Our target is cytidine deaminase from Nocardia.

Target sequence: MSWRNTTPQPIQDDMDDLLDHALNLAEERLAQRGEFYPFGMAIGASGERKLIGAGTGDAQQAKAMNFEALRSMRTDIRAAAVVVDMVLPETGSNGIEVHIEHSSGLAIGVLEPYTISRGEVHPEPLEGFTAQRLIW

Starting minibinder: RPKSKAVIAVAPERIELLPDRRARVRNPNGETRVVPVADVQRTASGFVVATIEVDGLEFYQWLFR

In silico complex, binder last:
Amino acid sequence: MSWRNTTPQPIQDDMDDLLDHALNLAEERLAQRGEFYPFGMAIGASGERKLIGAGTGDAQQAKAMNFEALRSMRTDIRAAAVVVDMVLPETGSNGIEVHIEHSSGLAIGVLEPYTISRGEVHPEPLEGFTAQRLIW
Amino acid sequence: RPKSKAVIAVAPERIELLPDRRARVRNPNGETRVVPVADVQRTASGFVVATIEVDGLEFYQWLFR
């Protein structure tokens, strides 16, 4: 938990809020449809959560559009995430990747491997990593 | 009315600005809605980013489905 040891609690709270809600929404869409298109999420400067979506049929374009939309909002938000459905290259299995940034400069990635059976999402333990800053 | 807001990034042909801070937005099925907008801007790549004053989750499901 290296980033938590050096990160003030309010920033940790913002990152955890985005992570929890991003994963919940992704899992809900997976349970309903078996897949989801990239989406974004943000915490406004005053604390309101925002949902960002890109109107395209191409997942890579949707990911890029979400990052671009979040960059255009930088002065109005304090934390942001981009959430994608992916195939893990080592195993060929599925995962939810959450890229999370805080306006303070923190950027992390979280991977939740998952499987779906009988319409239920079965998540595996989260894997955290340092990410590049793409929004701030 | 809804308490949250949607933020959308769409091609310019999917959104038409109307008088009185409204916009006509088109979903993939060709359906349209006229909704209040709070903020509209165009990105360097040419997409329109708009804040739509509606229930964010319901609108997201309608527009980005």
């Amino acid at each position: 938990m290296s980033w938590r040891n050096t990160t003030p609690q309010p920033i940790q709270d913002d990152m955890d809020d985005l992570l929890d809600h991003a994963l919940n929404l992704a899992e809900e869409r997976l349970a309903q449809r078996g897949e989801f298109y990239p989406f974004g999420m943000a915490i406004g400067a005053s604390g309101e959560r925002k949902l960002i979506g890109a109107g395209t049929g191409d997942a890579q374009q949707a990911k890029a559009m979400n990052f671009e939309a979040l960059r255009s909002m930088r002065t109005d938000i304090r934390a942001a995430a981009v959430v994608v459905d992916m195939v893990l290259p080592e195993t060929g299995s599925n995962g939810i990747e959450v890229h999370i940034e805080h306006s303070s400069g923190l950027a992390i990635g979280v991977l939740e491997p998952y499987t779906i059976s009988r319409g239920e999402v079965h998540p595996e333990p989260l894997e955290g990593f340092t990410a590049q800053r793409l929004i701030w | 009315r809804p308490k949250s807001k949607a933020v959308i990034a769409v091609a310019p042909e999917r959104i038409e600005l109307l008088p009185d801070r409204r916009a006509r937005v088109r979903n993939p099925n060709g359906e349209t809605r006229v909704v209040p907008v709070a903020d509209v801007q165009r990105t360097a790549s040419g997409f329109v980013v708009a804040t739509i004053e509606v229930d964010g989750l319901e609108f997201y499901q309608w527009l980005f489905r």

Every structure and binding outcome here is computed, and nothing has been measured.

## Mutant 1: V10T

We evaluate V10T, and it is predicted to bind more weakly than its parent, the starting design. V10, on the binder's first strand, only grazes the target's G55 and M65, yet the mutant cannot be placed reliably on the target. Threonine keeps valine's branched shape, so the added polarity may be the cost. We keep valine.

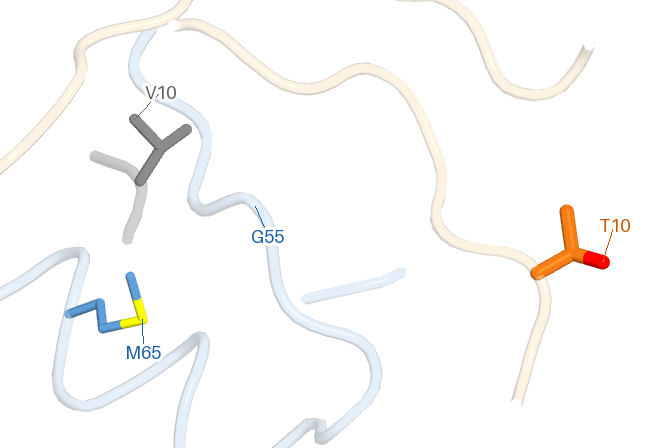
V10T laid onto the parent's pose, with the old side chain gray, the new one orange, and target residues G55 and M65 blue. In every panel, a dashed line is a polar contact in that particular model; some don't hold up in repeat predictions, and the text doesn't count them.

## Mutant 2: V7I/T43S/R65A

The bottom line on V7I/T43S/R65A is poorer predicted binding, so the parent stays. Its V7 forms backbone hydrogen bonds with the target's L51 and G53 while resting against I52 and M73. Binder T43 hydrogen-bonds to target E68, and binder R65 brushes target R33. The mutant's pose is uncertain, and we cannot single out one substitution.

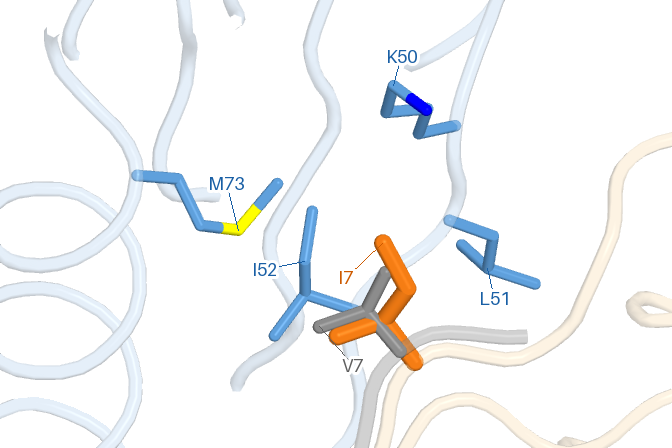
V7I beside target residues K50, L51, I52 and M73.

## Mutant 3: Q41E

If you make Q41E, predicted binding stays about where it was. On the binder's fifth strand, either side chain just reaches target S72, which suggests the new charge has little to interact with. Binder A9 picks up a contact with target A54, to no clear benefit, and we keep the parent.

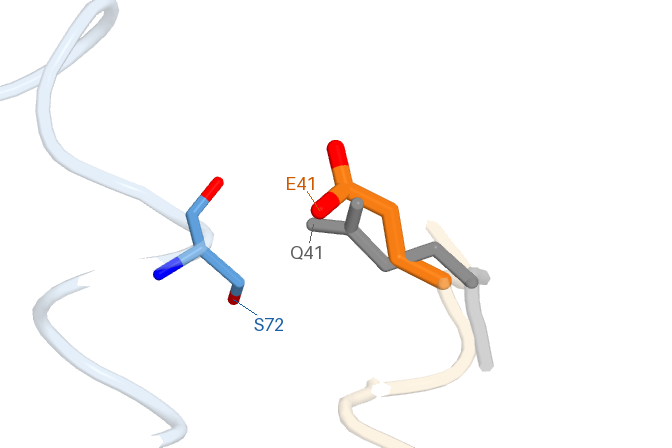
Q41E beside target residue S72.

## Mutant 4: I8M/A9Q/F47P

Given I8M/A9Q/F47P, we would expect greatly diminished binding. In the parent, I8 skims target G53, A9 pairs its backbone with target G53 and G55, and both A9 and F47 lean on target M65. No dependable pose emerges for the mutant, and we drop it. Proline, lacking a backbone NH, could disrupt the sixth strand, but the three effects are entangled.

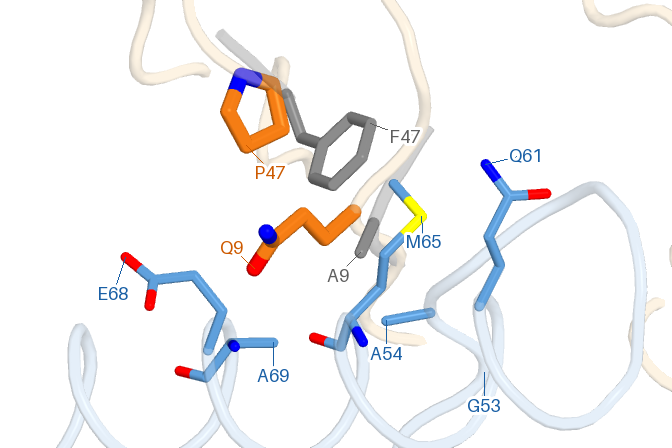
A9Q and F47P among target residues G53, A54, M65, E68 and A69.

## Mutant 5: K5D/F64T/R65W

We evaluate K5D/F64T/R65W, and it is modelled as binding far more weakly than the parent, which we retain. F64, on the binder's helix, covers target G53, A54 and G55, while binder K5 and R65 lightly touch target L51 and R33, respectively. Losing that cover or reversing the charge at position 5 might matter, but we have no trustworthy mutant pose to consult.

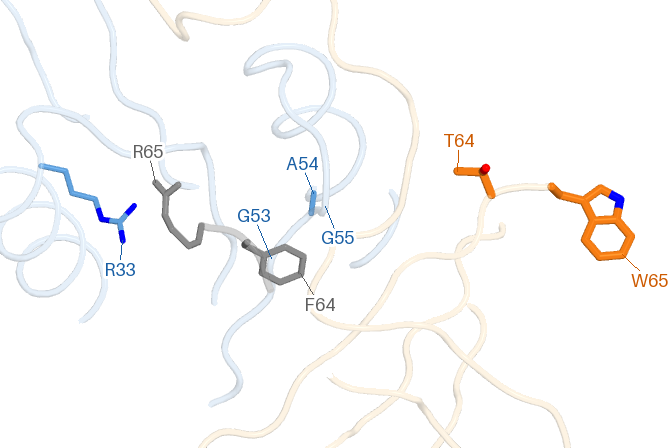
F64T and R65W laid onto the parent's pose, near target R33, G53, A54 and G55.

## Mutant 6: A9F

For A9F, the verdict is much poorer predicted binding, and alanine stays. Binder A9 sits where the first strand pairs with the target, its methyl group against target M65. The mutant has no settled pose, plausibly because a phenyl ring cannot fit while the two backbones remain close enough to hydrogen-bond.

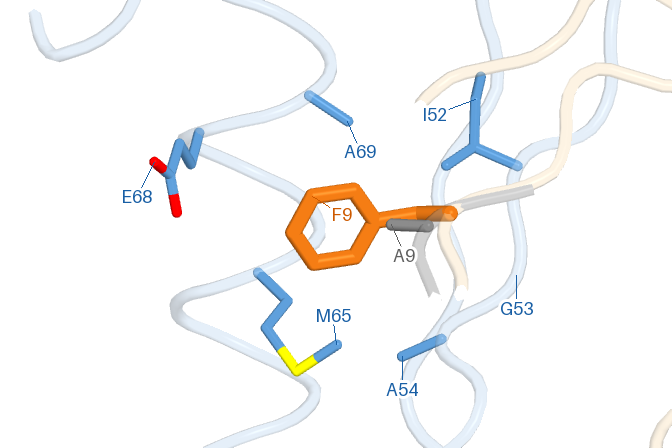
A9F among target residues I52, G53, A54, M65, E68 and A69.

## Mutant 7: V49N/Q61Y/F64H

If you make V49N/Q61Y/F64H, computed binding goes down sharply. In the parent, V49 rests on target A69, Q61 grazes target R29, and F64 lies over target G53 to G55. Asparagine may be too polar for the A69 contact, although the pose is unresolved and either helix substitution could contribute. We carry none forward.

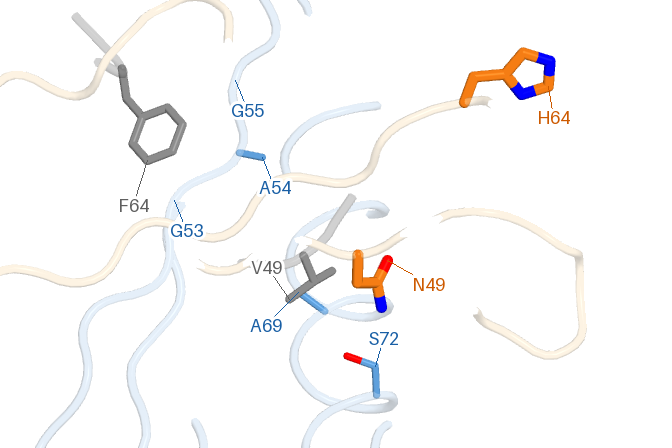
F64H and V49N laid onto the parent's pose, near target G53, A54, G55, A69 and S72.

## Mutant 8: I8E

Given I8E, the expectation is severely diminished binding, so we keep isoleucine. Binder I8 makes only glancing contact with target G53, which hardly explains why the mutant loses a reliable pose. Perhaps glutamate, charged and less inclined to form strands, unsettles the strand that pairs with the target.

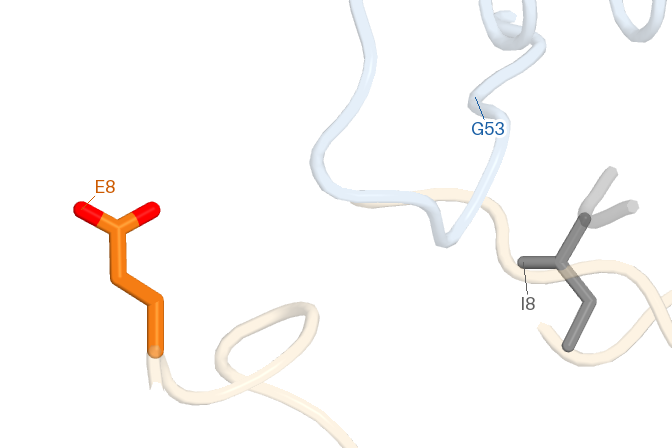
I8E laid onto the parent's pose, beside target G53.

## Mutant 9: R65W

Evaluated alone, R65W is predicted to bind about as strongly as the parent. At the binder's C terminus, tryptophan lies against target R33, which arginine scarcely reached, and binder R14 gains a hydrogen bond to the backbone of target G55. We leave the parent unchanged. The loss in mutant 5 now looks more likely to involve K5D, F64T or both.

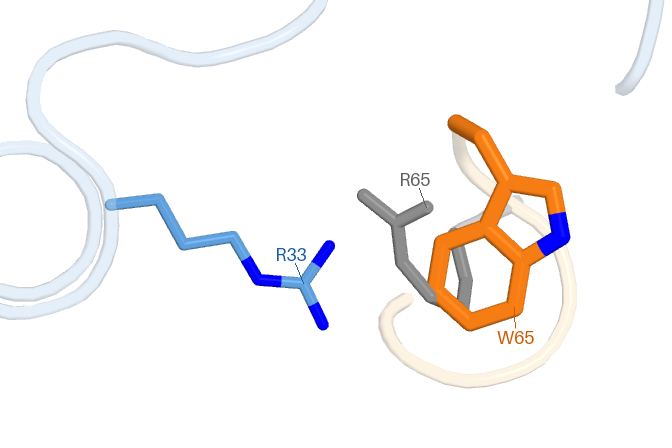
R65W beside target residue R33.

## Mutant 10: V10A

The bottom line on V10A is much poorer predicted binding, with no convincing pose. Valine's faint contacts with target G55 and M65 cannot readily account for that. Since threonine cost less, I would infer that a branched side chain helps support the binder's first strand. Valine stays.

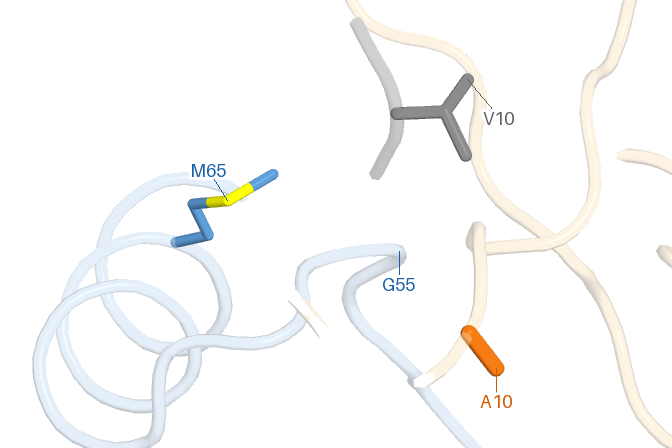
V10A laid onto the parent's pose, near target G55 and M65.

## Mutant 11: A9L

If you make A9L, predicted binding goes down, and we stay with the parent. Alanine allows backbone pairing with target G53 and G55 while touching M65, whereas leucine leaves the binder's placement in doubt. The penalty is smaller than with phenylalanine, consistent with limited room here.

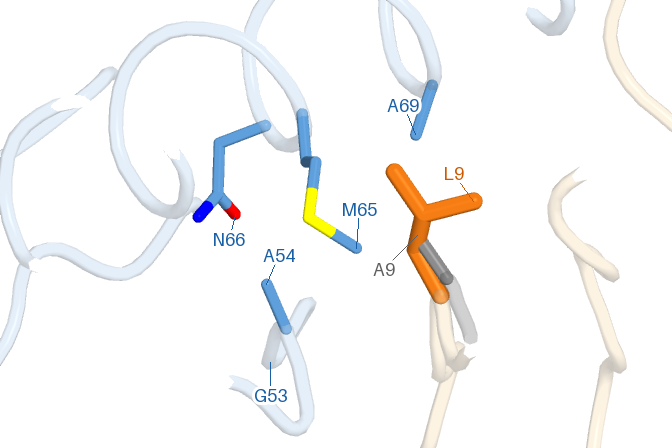
A9L among target residues G53, A54, M65, N66 and A69.

## Mutant 12: F64Q

Given F64Q, we would expect improved binding. Where phenylalanine lay across target G53 to G55, glutamine rests against target Y37 and hydrogen-bonds to the backbone of A54. Binder L63 also settles onto target G55. An amide can satisfy exposed backbone as a phenyl ring cannot, which may explain the gain. This mutant becomes the parent.

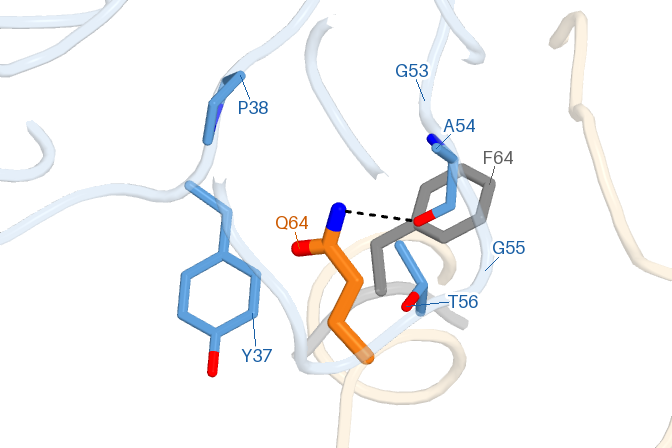
F64Q near target residues Y37, P38, G53, A54, G55 and T56.

## Mutant 13: A9M/Q41W/Q64K

We evaluate A9M/Q41W/Q64K, and it is predicted to bind far more weakly than the new parent, so we set it aside. Methionine may crowd target M65, tryptophan adds bulk near target S72, and lysine replaces the amide that bonds to target A54. Without a credible pose or separate tests, the blame remains unassigned.

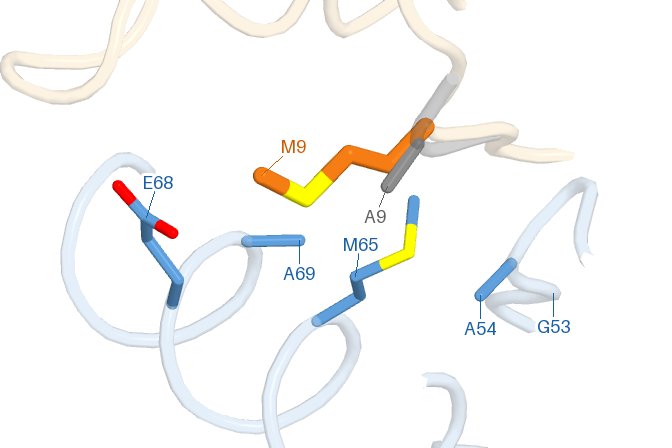
A9M among target residues G53, A54, M65, E68 and A69.

## Mutant 14: V10K

V10K comes down to much poorer predicted binding, and the parent stands. Again, marginal contacts with target G55 and M65 give way to an uncertain pose. Taken together, threonine, alanine and lysine suggest that binder position 10 needs a side chain both branched and nonpolar.

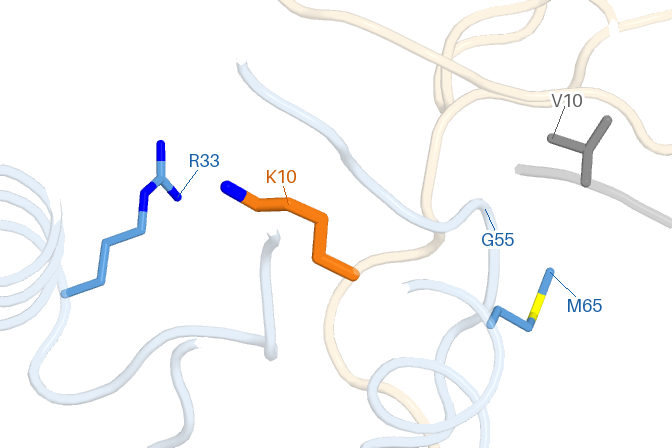
V10K laid onto the parent's pose, near target R33, G55 and M65.

## Mutant 15: F47L

If you make F47L, computed binding goes up substantially. On the binder's sixth strand, leucine meets the same target helix residues as phenylalanine, M65 and E68. The differences lie elsewhere: binder P28 reaches target T56 and binder V49 reaches target M73, while binder A9 loses target M65. The smaller side chain may let the sheet seat better. We carry F47L forward alongside F64Q.

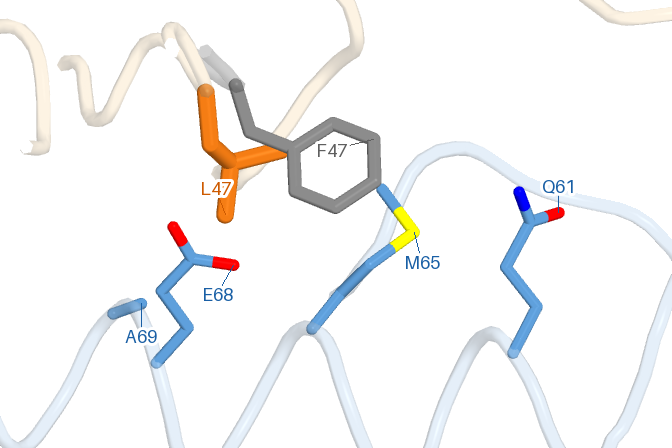
F47L beside target residues Q61, M65, E68 and A69.

## Mutant 16: S4E

Given S4E, we would expect essentially unaltered binding. S4, in a binder loop, has no persistent partner, whereas glutamate forms a salt bridge with target R49. Binder K5 also gains backbone hydrogen bonds to target R49 and L51. The cost of stripping water from the charges may offset these additions, and we keep serine.

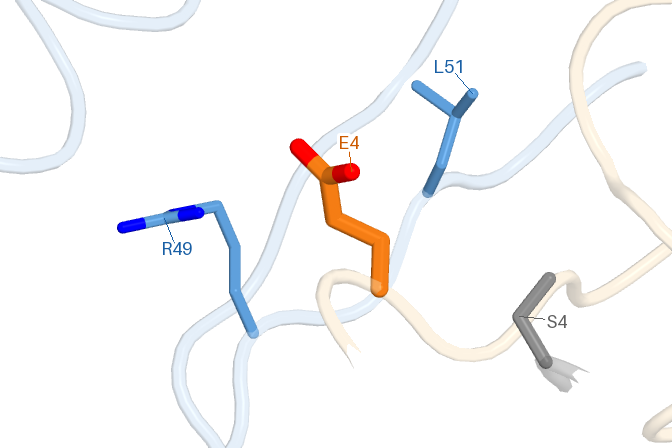
S4E near target R49 and L51, with the parent laid onto the mutant's pose.

## Mutant 17: A9V/A38S/Y60F

We evaluate A9V/A38S/Y60F, and it is predicted to bind more strongly than the parent. V9 keeps the backbone bonds to target G53 and G55 and adds packing against A54, M65 and A69. Binder position 38 has no lasting target contact before or after. F60 still covers target L51, I52 and G53, but gives up tyrosine's hydrogen bond to the L51 backbone.

Meanwhile, binder S4 meets target R49, and binder K5 pairs with the backbone of target R49 and L51. Compact, strand-favoring valine is a tempting explanation, but no mutant isolates it. All three substitutions enter the parent.

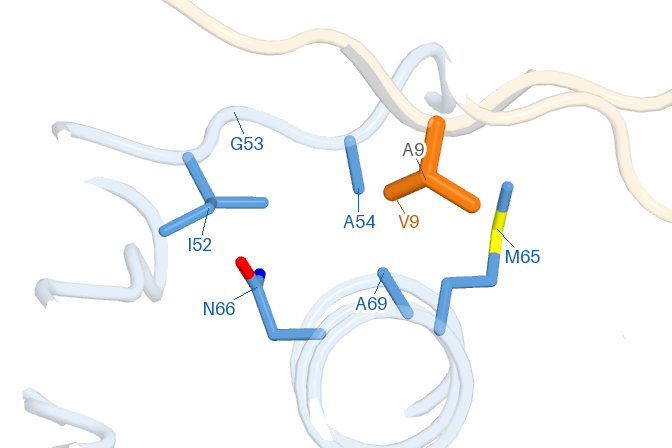
A9V among target residues I52, G53, A54, M65, N66 and A69.

## Mutant 18: S4E

The bottom line on S4E in this parent is that predicted binding is essentially unaffected. Serine already touches target R49, and glutamate keeps that contact while adding a salt bridge. In both backgrounds, then, the charge pair seems to buy little, and serine stays.

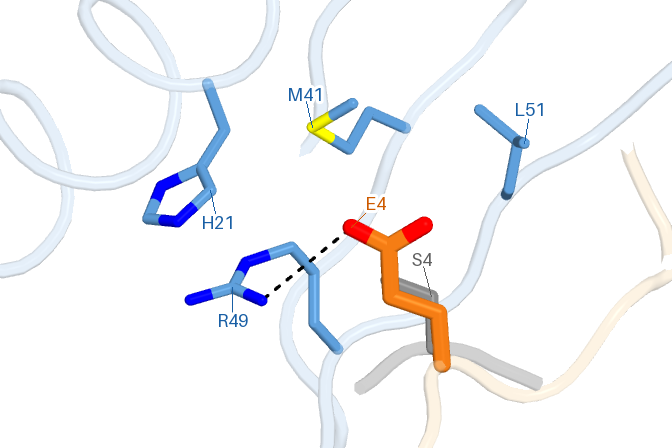
S4E near target residues H21, M41, R49 and L51.

## What this target wants

The best design carries A9V/A38S/F47L/Y60F/F64Q and is predicted to bind far better than the starting one, with a confidently modelled interface.

Its sequence is: RPKSKAVIVVAPERIELLPDRRARVRNPNGETRVVPVSDVQRTASGLVVATIEVDGLEFFQWLQR

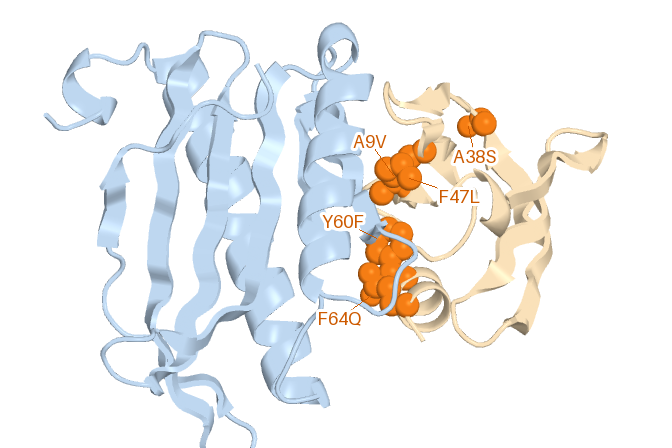
The whole final complex, with the target pale blue, the binder pale orange, and side chains that differ from the start as orange spheres.

The predictions favor a binder strand that pairs, through positions 5, 7 and 9, with the target's backbone from R49 to G55. Valine at 7 lies against target I52 and M73, and valine at 9 against A54, M65 and A69. Binder I8 and V10 hardly touch the target, yet both appear to need their branched, nonpolar side chains.

Against the target's helix, the predictions prefer leucine to phenylalanine at binder position 47, with V49 supplying further nonpolar contact and T43 and S45 hydrogen-bonding to target E68. On the binder's own helix, the favored design has an aromatic ring at 60 over target L51 to G53, and glutamine at 64 bonding to the backbone of target A54.

The predictions discourage large side chains at binder position 9, glutamate at 8, and a smaller, polar or charged residue at 10. They also offer little reward for an extra salt bridge at 4 or extra packing at 65.